Researcher: The target is the cyclic nucleotide-binding domain-containing protein from Roseovarius.
Target sequence: MSTTNTNTHKHHGTGAPWPNRKCLTRRSAFSLTRSDRTSLERLLLDRALFETPYPIILTGFLRHKLRTAIPAREPASEDLVTGGCHVVYMISGGGVQSGVLTFDLMQRPGVIRVASMLGATMIGMRRHQRAPMLREDGTVDTLVILETLPHQDIAAV
Starting binder, the first parent: SIERSVFKGFDIDELEYLLEVIQEVIPELIRQLAKSGNEEAIEALRKLIDLYKEGSFLLFLKRRRRSQ

Modelled complex:
Amino acid sequence: MSTTNTNTHKHHGTGAPWPNRKCLTRRSAFSLTRSDRTSLERLLLDRALFETPYPIILTGFLRHKLRTAIPAREPASEDLVTGGCHVVYMISGGGVQSGVLTFDLMQRPGVIRVASMLGATMIGMRRHQRAPMLREDGTVDTLVILETLPHQDIAAV
Amino acid sequence: SIERSVFKGFDIDELEYLLEVIQEVIPELIRQLAKSGNEEAIEALRKLIDLYKEGSFLLFLKRRRRSQ
């Protein structure tokens, strides 16, 4: 039976249930593929992650994203930032930048590590989406995704 | 006012997201600082607390205007 006393129900936590307008809702703005979710879970178990600066901020952020992101459709739409994508983006006040999103912990030119606040913020965003980006030093910037291109591990040769 | 400027372009959903992230991170950071006392981490914690206070106030104002 139902635990009936909740009838008073309240929808606590729902300040204003917006009508289901089919216009995109920002609350479902982050979606993770099954593969990326698995890769993030493995990353959080990797002891090498805890050798990054301020790993508690990064790991807390990644856990929050895992808990709150919704499952992406399969196959993922081409506008979704996923592991291996080539991503073109801007950070507030900066020019256009790009890199390939990777779960590898090694820092290299041309890659964006998911094990960084930048990569952790962008995974699961969509083309043309913007979001706050918390930095390791406690400051906040705005991240905007300009393009996503699936990174096939083929150079088309 | 400078802090308010940082939040100026975020909508309610973006502010809620940011505050949720900060709220999840702060307790873990406090526990770590109790063990080590790292000065860079202390400064980051101060900034996160300030961001949370300013963001919460701005979110309150934006919600009040929306319900007007």
């Amino acid at each position: 039976m139902s635990t009936t006393n909740t009838n008073t129900h309240k929808h606590h936590g729902t300040g204003a249930p917006w009508p289901n307008r089919k216009c995109l809702t920002r609350r479902s703005a982050f979606s993770l593929t099954r593969s990326d979710r698995t890769s993030l879970e493995r990353l959080l178990l990797d002891r090498a992650l805890f050798e990054t600066p301020y790993p508690i901020i990064l790991t807390g952020f990644l856990r929050h994203k895992l808990r709150t992101a919704i499952p992406a459709r399969e196959p993922a739409s081409e506008d979704l930032v996923t592991g291996g994508c080539h991503v073109v983006y801007m950070i507030s006040g900066g020019g256009v930048q790009s890199g390939v999103l990777t779960f590898d912990l090694m820092q290299r030119p041309g890659v964006i590590r998911v094990a960084s606040m930048l990569g952790a913020t962008m995974i699961g965003m969509r083309r043309h989406q913007r979001a706050p980006m918390l930095r390791e030093d406690g400051t906040v910037d705005t991240l905007v995704i300009l393009e996503t291109l699936p990174h096939q591990d083929i150079a088309a040769v | 006012s400078i802090e308010r400027s940082v939040f100026k372009g975020f909508d309610i959903d973006e502010l809620e997201y940011l505050l949720e992230v900060i709220q999840e991170v702060i307790p873990e950071l406090i526990r770590q600082l109790a063990k080590s006392g790292n000065e860079e981490a202390i400064e980051a914690l101060r900034k996160l607390i300030d961001l949370y206070k300013e963001g919460s106030f701005l979110l309150f104002l934006k919600r009040r205007r929306r319900s007007q």

Modeller: Every verdict on binding here, like every structure, is computed by a model; none is a laboratory measurement.

Researcher: I'm tempted to drop E14L/E16L from the panel. Both sites are on the binder's helix 2. E14 forms a salt bridge with the target's R130 and rests against P132; E16 only grazes R27. Would dropping it mean missing a better predicted binder?

Modeller: No, drop it; predicted binding declines, and the parent stays. L14 keeps only slight contact around R130 and P132, and L16 just brushes the target's L24. Leucine has no charge to pair with R130, which probably hurts, though the two replacements aren't separated.

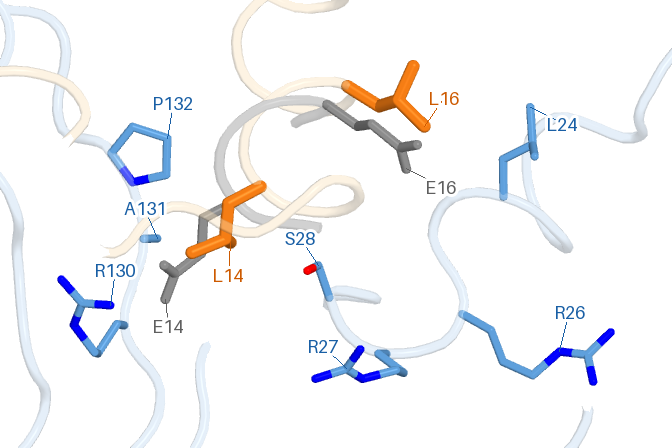
E14L/E16L on the binder, old side chains gray and new ones orange, near the target's R130, P132 and R27 in blue. In every panel, a dashed line is a polar contact in that particular model; some don't hold up in repeat predictions, and the text doesn't count them.

Researcher: Is predicted binding gained or reduced with F10Y/Y17L? F10, in a loop, lies against the target's P132, V140 and T142. Y17, on helix 2, touches F30, H64 and P132.

Modeller: Neither; it's about unchanged, so the parent stays. Y10 keeps all three of F10's contacts and adds hydrogen bonds to T142 and the backbone of D141. L17 keeps F30 and P132 but loses H64. The new polar contacts may offset that loss, but this double mutant can't show it.

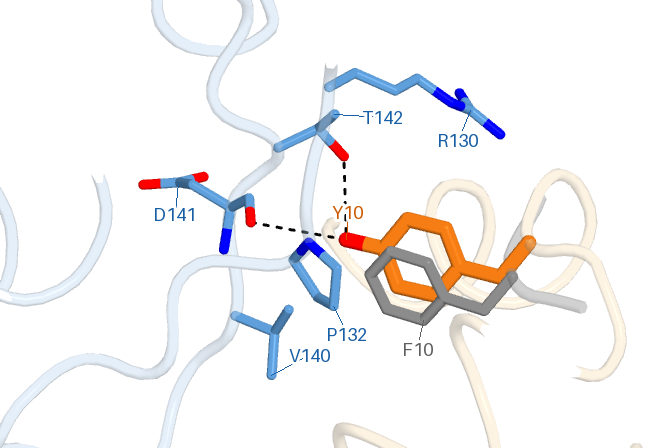
The F10Y replacement beside the target's P132, V140, D141 and T142.

Researcher: Is the E24D mutant predicted to bind the target less well than the parent? E24, on helix 2, sits against the target's H64 and forms a salt bridge with R67.

Modeller: No, about as well, by prediction; the parent is kept. D24 still reaches both residues, and adds a hydrogen bond to H64. Aspartate is shorter but carries the same negative charge, which is likely what R67 needs.

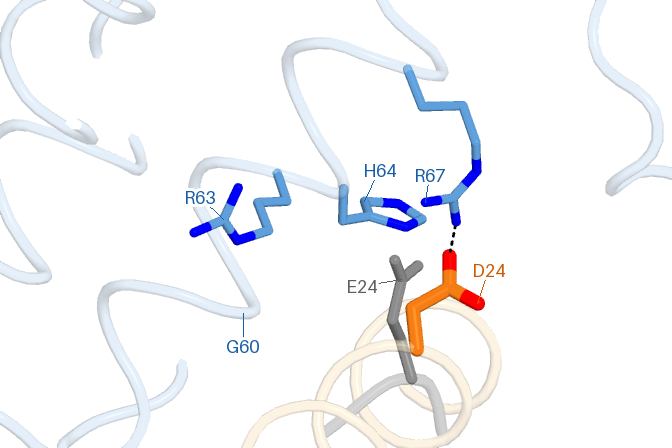
The E24D replacement, with the target's H64 and R67 nearby.

Researcher: True or false: E40Q would cost the binder some of its predicted binding. E40 is on helix 3 and makes only light contact with the target's Y54.

Modeller: False; predicted binding is retained, at about the parent's level, and the parent doesn't change. Q40 sits more firmly against Y54, and its backbone hydrogen-bonds there. The contacts don't explain why that brings no gain.

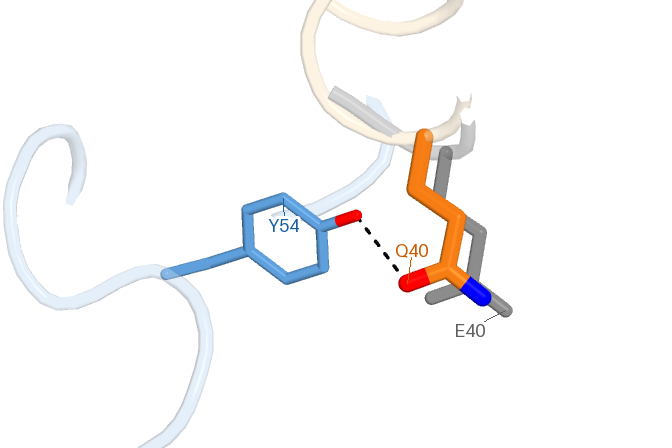
The E40Q replacement facing the target's Y54.

Researcher: I'm tempted to drop L48M too. L48, on helix 3, nestles against the target's L134 and G138. Would I miss a better predicted binder?

Modeller: Yes, keep it; it is predicted to bind better, and the L48M mutant becomes the parent. M48 holds on to L134 and exchanges G138 for E136, while neighbouring K47 gains D137. Methionine is still hydrophobic but longer and more flexible, which may suit this patch.

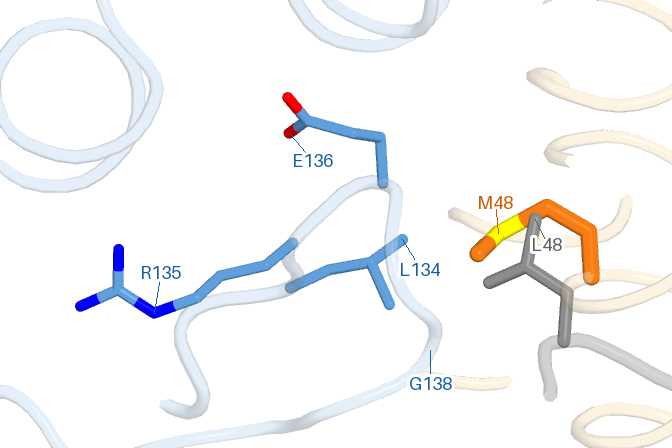
The L48M replacement among the target's L134, E136 and G138.

Researcher: Is predicted binding gained or reduced with F10L? In this parent, F10 rests on the target's P132 and V140.

Modeller: Reduced. L10 keeps P132 but loses V140, and the binder settles in a shifted pose in which E28 no longer pairs with the target's R63. Leucine is smaller than phenylalanine and has no aromatic ring, so it probably fills this spot less well. The L48M parent stands.

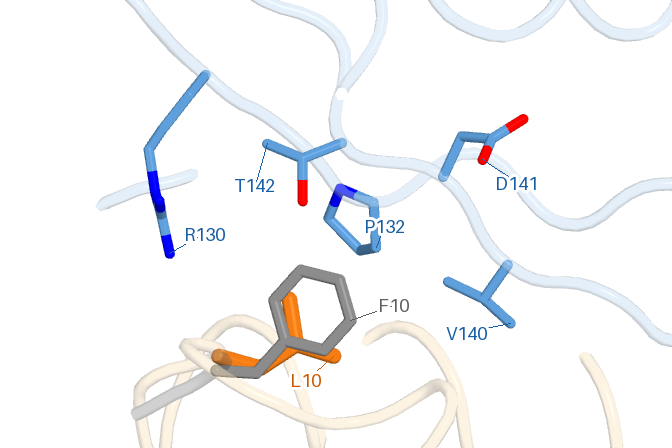
The F10L replacement by the target's P132 and V140.

Researcher: Is the I22D mutant predicted to bind less well than the parent? I22 is on helix 2 and only skims the target's L134.

Modeller: Yes, far less well, by prediction; the parent stays. The model can't place this mutant on the target with any confidence, so there are no new contacts to read. Putting a charge where a greasy side chain sat is a plausible cause, but I22's slight contact with the target doesn't account for so large a loss.

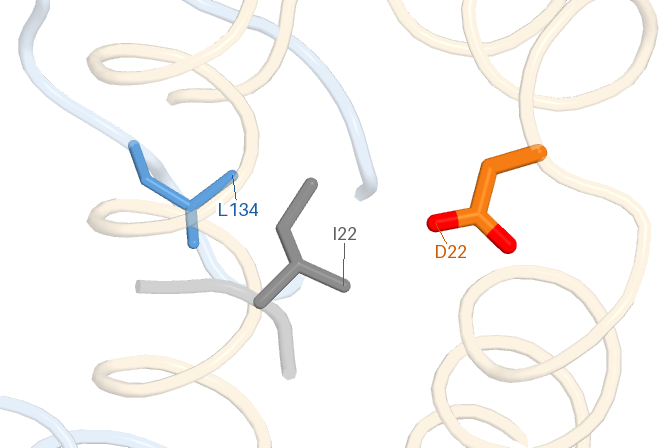
The I22D replacement, laid onto the earlier design's pose, with the target's L134.

Researcher: True or false: E24K would cost the binder some of its predicted binding. E24 still lies on the target's H64 and pairs with R67.

Modeller: True, and the predicted loss is large. K24 stays against H64, but its positive charge now sits close to the positive R67, and the pose shifts. Repulsion between like charges is the likely reason, in keeping with E24D, which preserves the negative charge and holds level. The parent is unchanged.

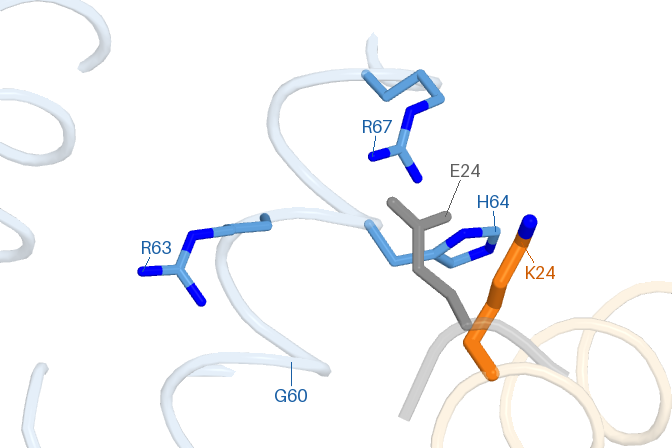
The E24K replacement close to the target's H64 and R67.

Researcher: I'm tempted to drop E16K/E28D. Both are on helix 2. E16 has no lasting contact with the target; E28 touches G60 and R63, and forms a salt bridge with R63. Is there a better predicted binder in it?

Modeller: No, drop it; predicted binding falls sharply, and the parent remains. K16 gains no lasting contact. D28 keeps the salt bridge but leaves G60 for I56, and the binder's Q32 loses its hydrogen bond to the backbone of I56. Aspartate's shorter reach may contribute, but the pair can't tell us which replacement does the damage.

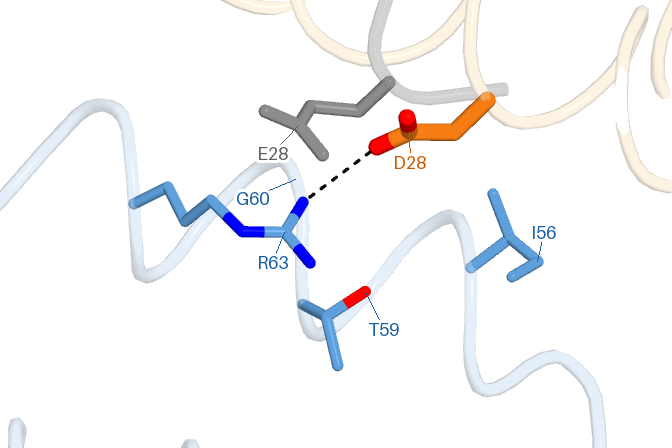
The E28D replacement, from the E16K/E28D mutant, near the target's I56, G60 and R63.

Researcher: Is predicted binding gained or reduced with Y17L on its own? Y17 touches the target's F30, H64 and P132.

Modeller: Reduced, and by a lot. L17 keeps F30 and P132 but again loses H64. The pose shifts, and contacts further along helix 2 go too, including L29 with I57. Losing the aromatic ring is the likely trouble. The earlier mutant with this replacement held level, but it also carried F10Y and had a different parent, so F10Y can't be credited with a rescue. Our parent keeps Y17.

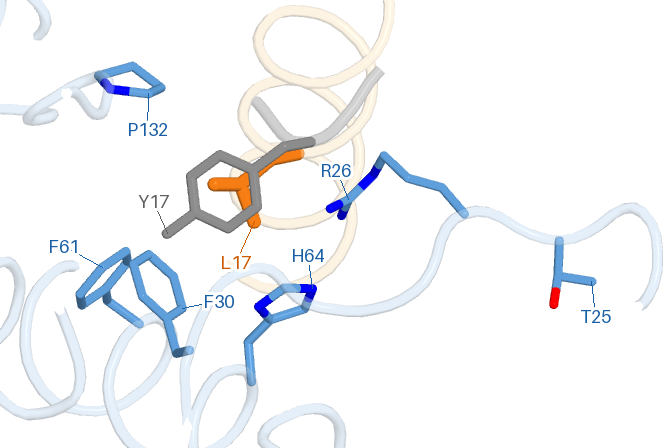
The Y17L replacement beside the target's F30, H64 and P132.

Researcher: Is the V6S/M48T mutant predicted to bind less well than the parent? V6, on helix 1, lightly touches the target's V140. M48, on helix 3, lies against L134 and E136.

Modeller: Yes, less well, by prediction, so M48 and V6 both stay. S6 still touches V140 lightly, while T48 has no lasting contact with the target. Threonine is shorter and more polar than methionine, which may be why L134 is abandoned, though V6S could share the blame.

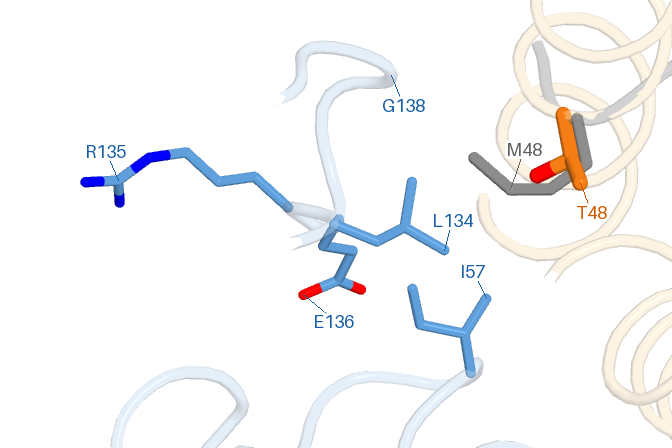
The M48T replacement, from the V6S/M48T mutant, near the target's L134 and E136.

Researcher: True or false: E3N would cost the binder some predicted binding. E3 is on helix 1, with no lasting contact with the target.

Modeller: False; predicted binding is retained, about level with the parent, which stays. N3 makes no lasting contact either, so the swap has little at the interface to disturb.

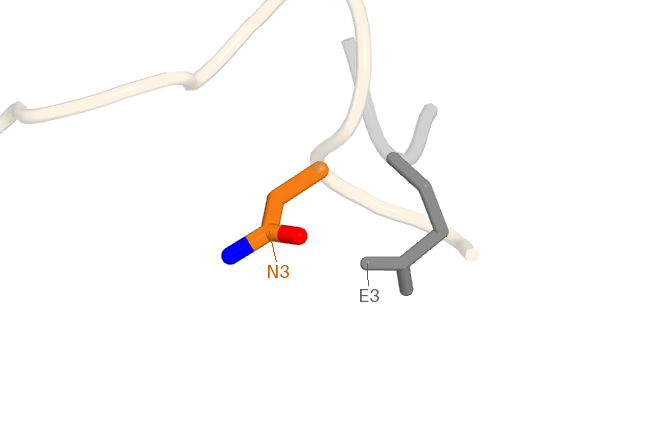
The E3N replacement, with no target residue close enough to be drawn.

Researcher: I'm tempted to drop F7L/Q32A. F7, on helix 1, has no lasting contact with the target. Q32, on helix 2, sits on I56 and hydrogen-bonds to its backbone. Would I be missing a better predicted binder?

Modeller: Yes, keep it; it is predicted to bind better and becomes the new parent. A32 gives up the hydrogen bond but still rests on I56, and L7 lightly touches V140. Elsewhere, E20 gains a hydrogen bond to H64 and V25 reaches F61. Alanine's small, nonpolar side chain may suit I56, but the gain can't be assigned to either replacement.

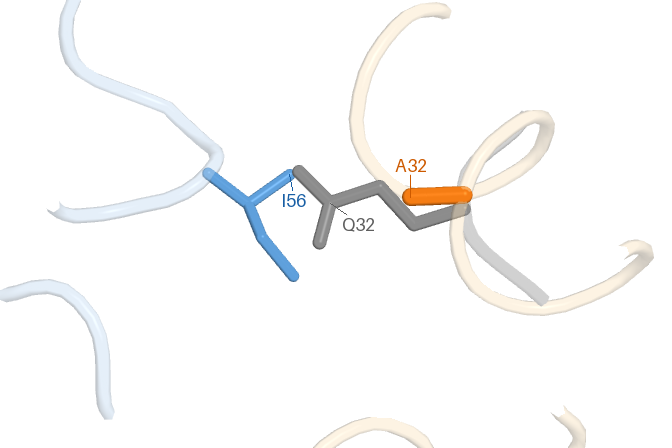
The Q32A replacement, from the F7L/Q32A mutant, at the target's I56, with the old binder laid onto the new pose.

Researcher: Is predicted binding gained or reduced with I22F? I22 still only skims the target's L134.

Modeller: Reduced, by a wide margin, and the parent holds. F22 actually makes firmer contact with L134, while E20 loses its hydrogen bond to H64 and V25 loses F61. Phenylalanine may simply be too bulky here, but the contacts alone don't explain the size of the drop.

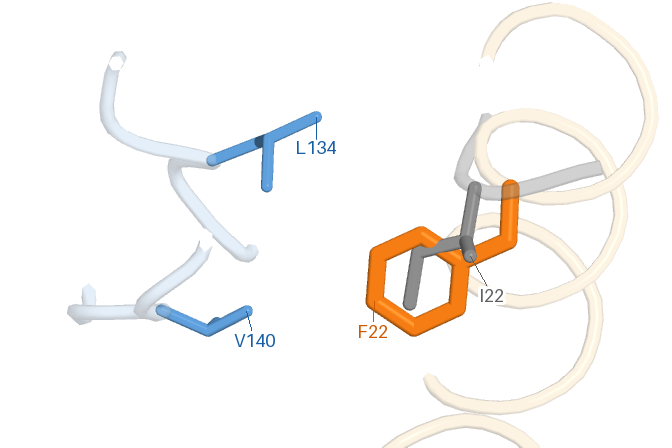
The I22F replacement facing the target's L134 and V140.

Researcher: Is the G9S/E14Q mutant predicted to bind less well than the parent? G9, on helix 1, hydrogen-bonds through its backbone to the target's R130. E14 touches R130 and P132, and forms a salt bridge with R130.

Modeller: No, about as well, by prediction; the parent stays. S9 keeps the backbone hydrogen bond and adds another to R130. Q14 loses the salt bridge but hydrogen-bonds to R130's backbone and stays on P132. Polar contact may be enough near R130, though the two replacements could be offsetting each other.

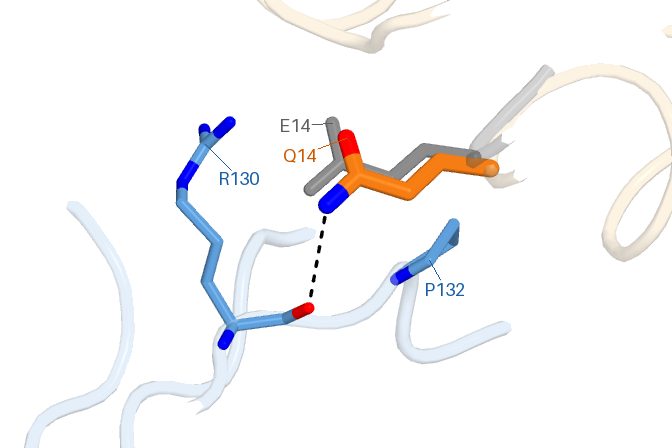
The E14Q replacement, from the G9S/E14Q mutant, by the target's R130 and P132.

Researcher: True or false: A41N would cost the binder some of its predicted binding. A41 is on helix 3, with no lasting contact with the target.

Modeller: True, some predicted binding is lost, and the parent stands. N41 just reaches I56. Around it, L7 gains V140 and E40 gains Y54, while V25 loses F61 and A44 loses D137. That mixed picture doesn't explain the decline.

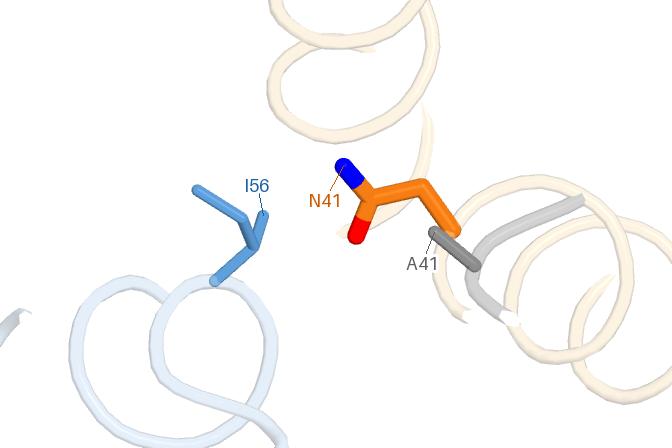
The A41N replacement near the target's I56, with the old binder laid onto the new pose.

Researcher: So which design finishes as the best?

Modeller: The parent carrying L48M, F7L and Q32A, which is predicted to bind far better than the starting binder.
Final binder: SIERSVLKGFDIDELEYLLEVIQEVIPELIRALAKSGNEEAIEALRKMIDLYKEGSFLLFLKRRRRSQ

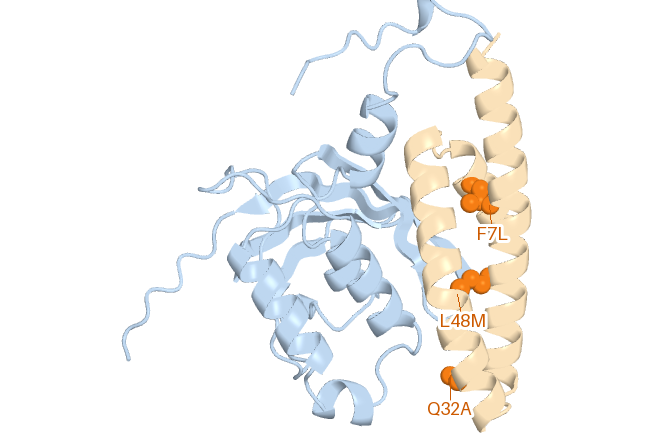
The whole final complex, target pale blue and binder pale orange, with the side chains that differ from the start as orange spheres.

Researcher: What does this target want from a binder?

Modeller: The predictions favor a helix 2 that meets the target's arginines with acid. At 24, either acid holds level and lysine fares far worse beside R67. At 14, facing R130, glutamate or glutamine serves, while leucine is best avoided; both of its replacements came with a partner. Glutamate at 28, paired with R63, looks worth keeping, though its only test was also a double mutant.

They also favor aromatic side chains at 10, against P132 and V140, and at 17, against F30, H64 and P132. Leucine alone is predicted to lose at either site. On helix 3, position 48 favors a long, flexible hydrophobic side chain against L134: methionine beats leucine, and threonine does worse, with V6S alongside. Small alanine at 32 appears to suit I56, but it arrived with F7L.

Some sites matter without touching the target much. Isoleucine at 22 tolerates neither a charge nor a bulky ring, and alanine at 41 is better left alone. Positions 3 and 40 look more forgiving, on one replacement each.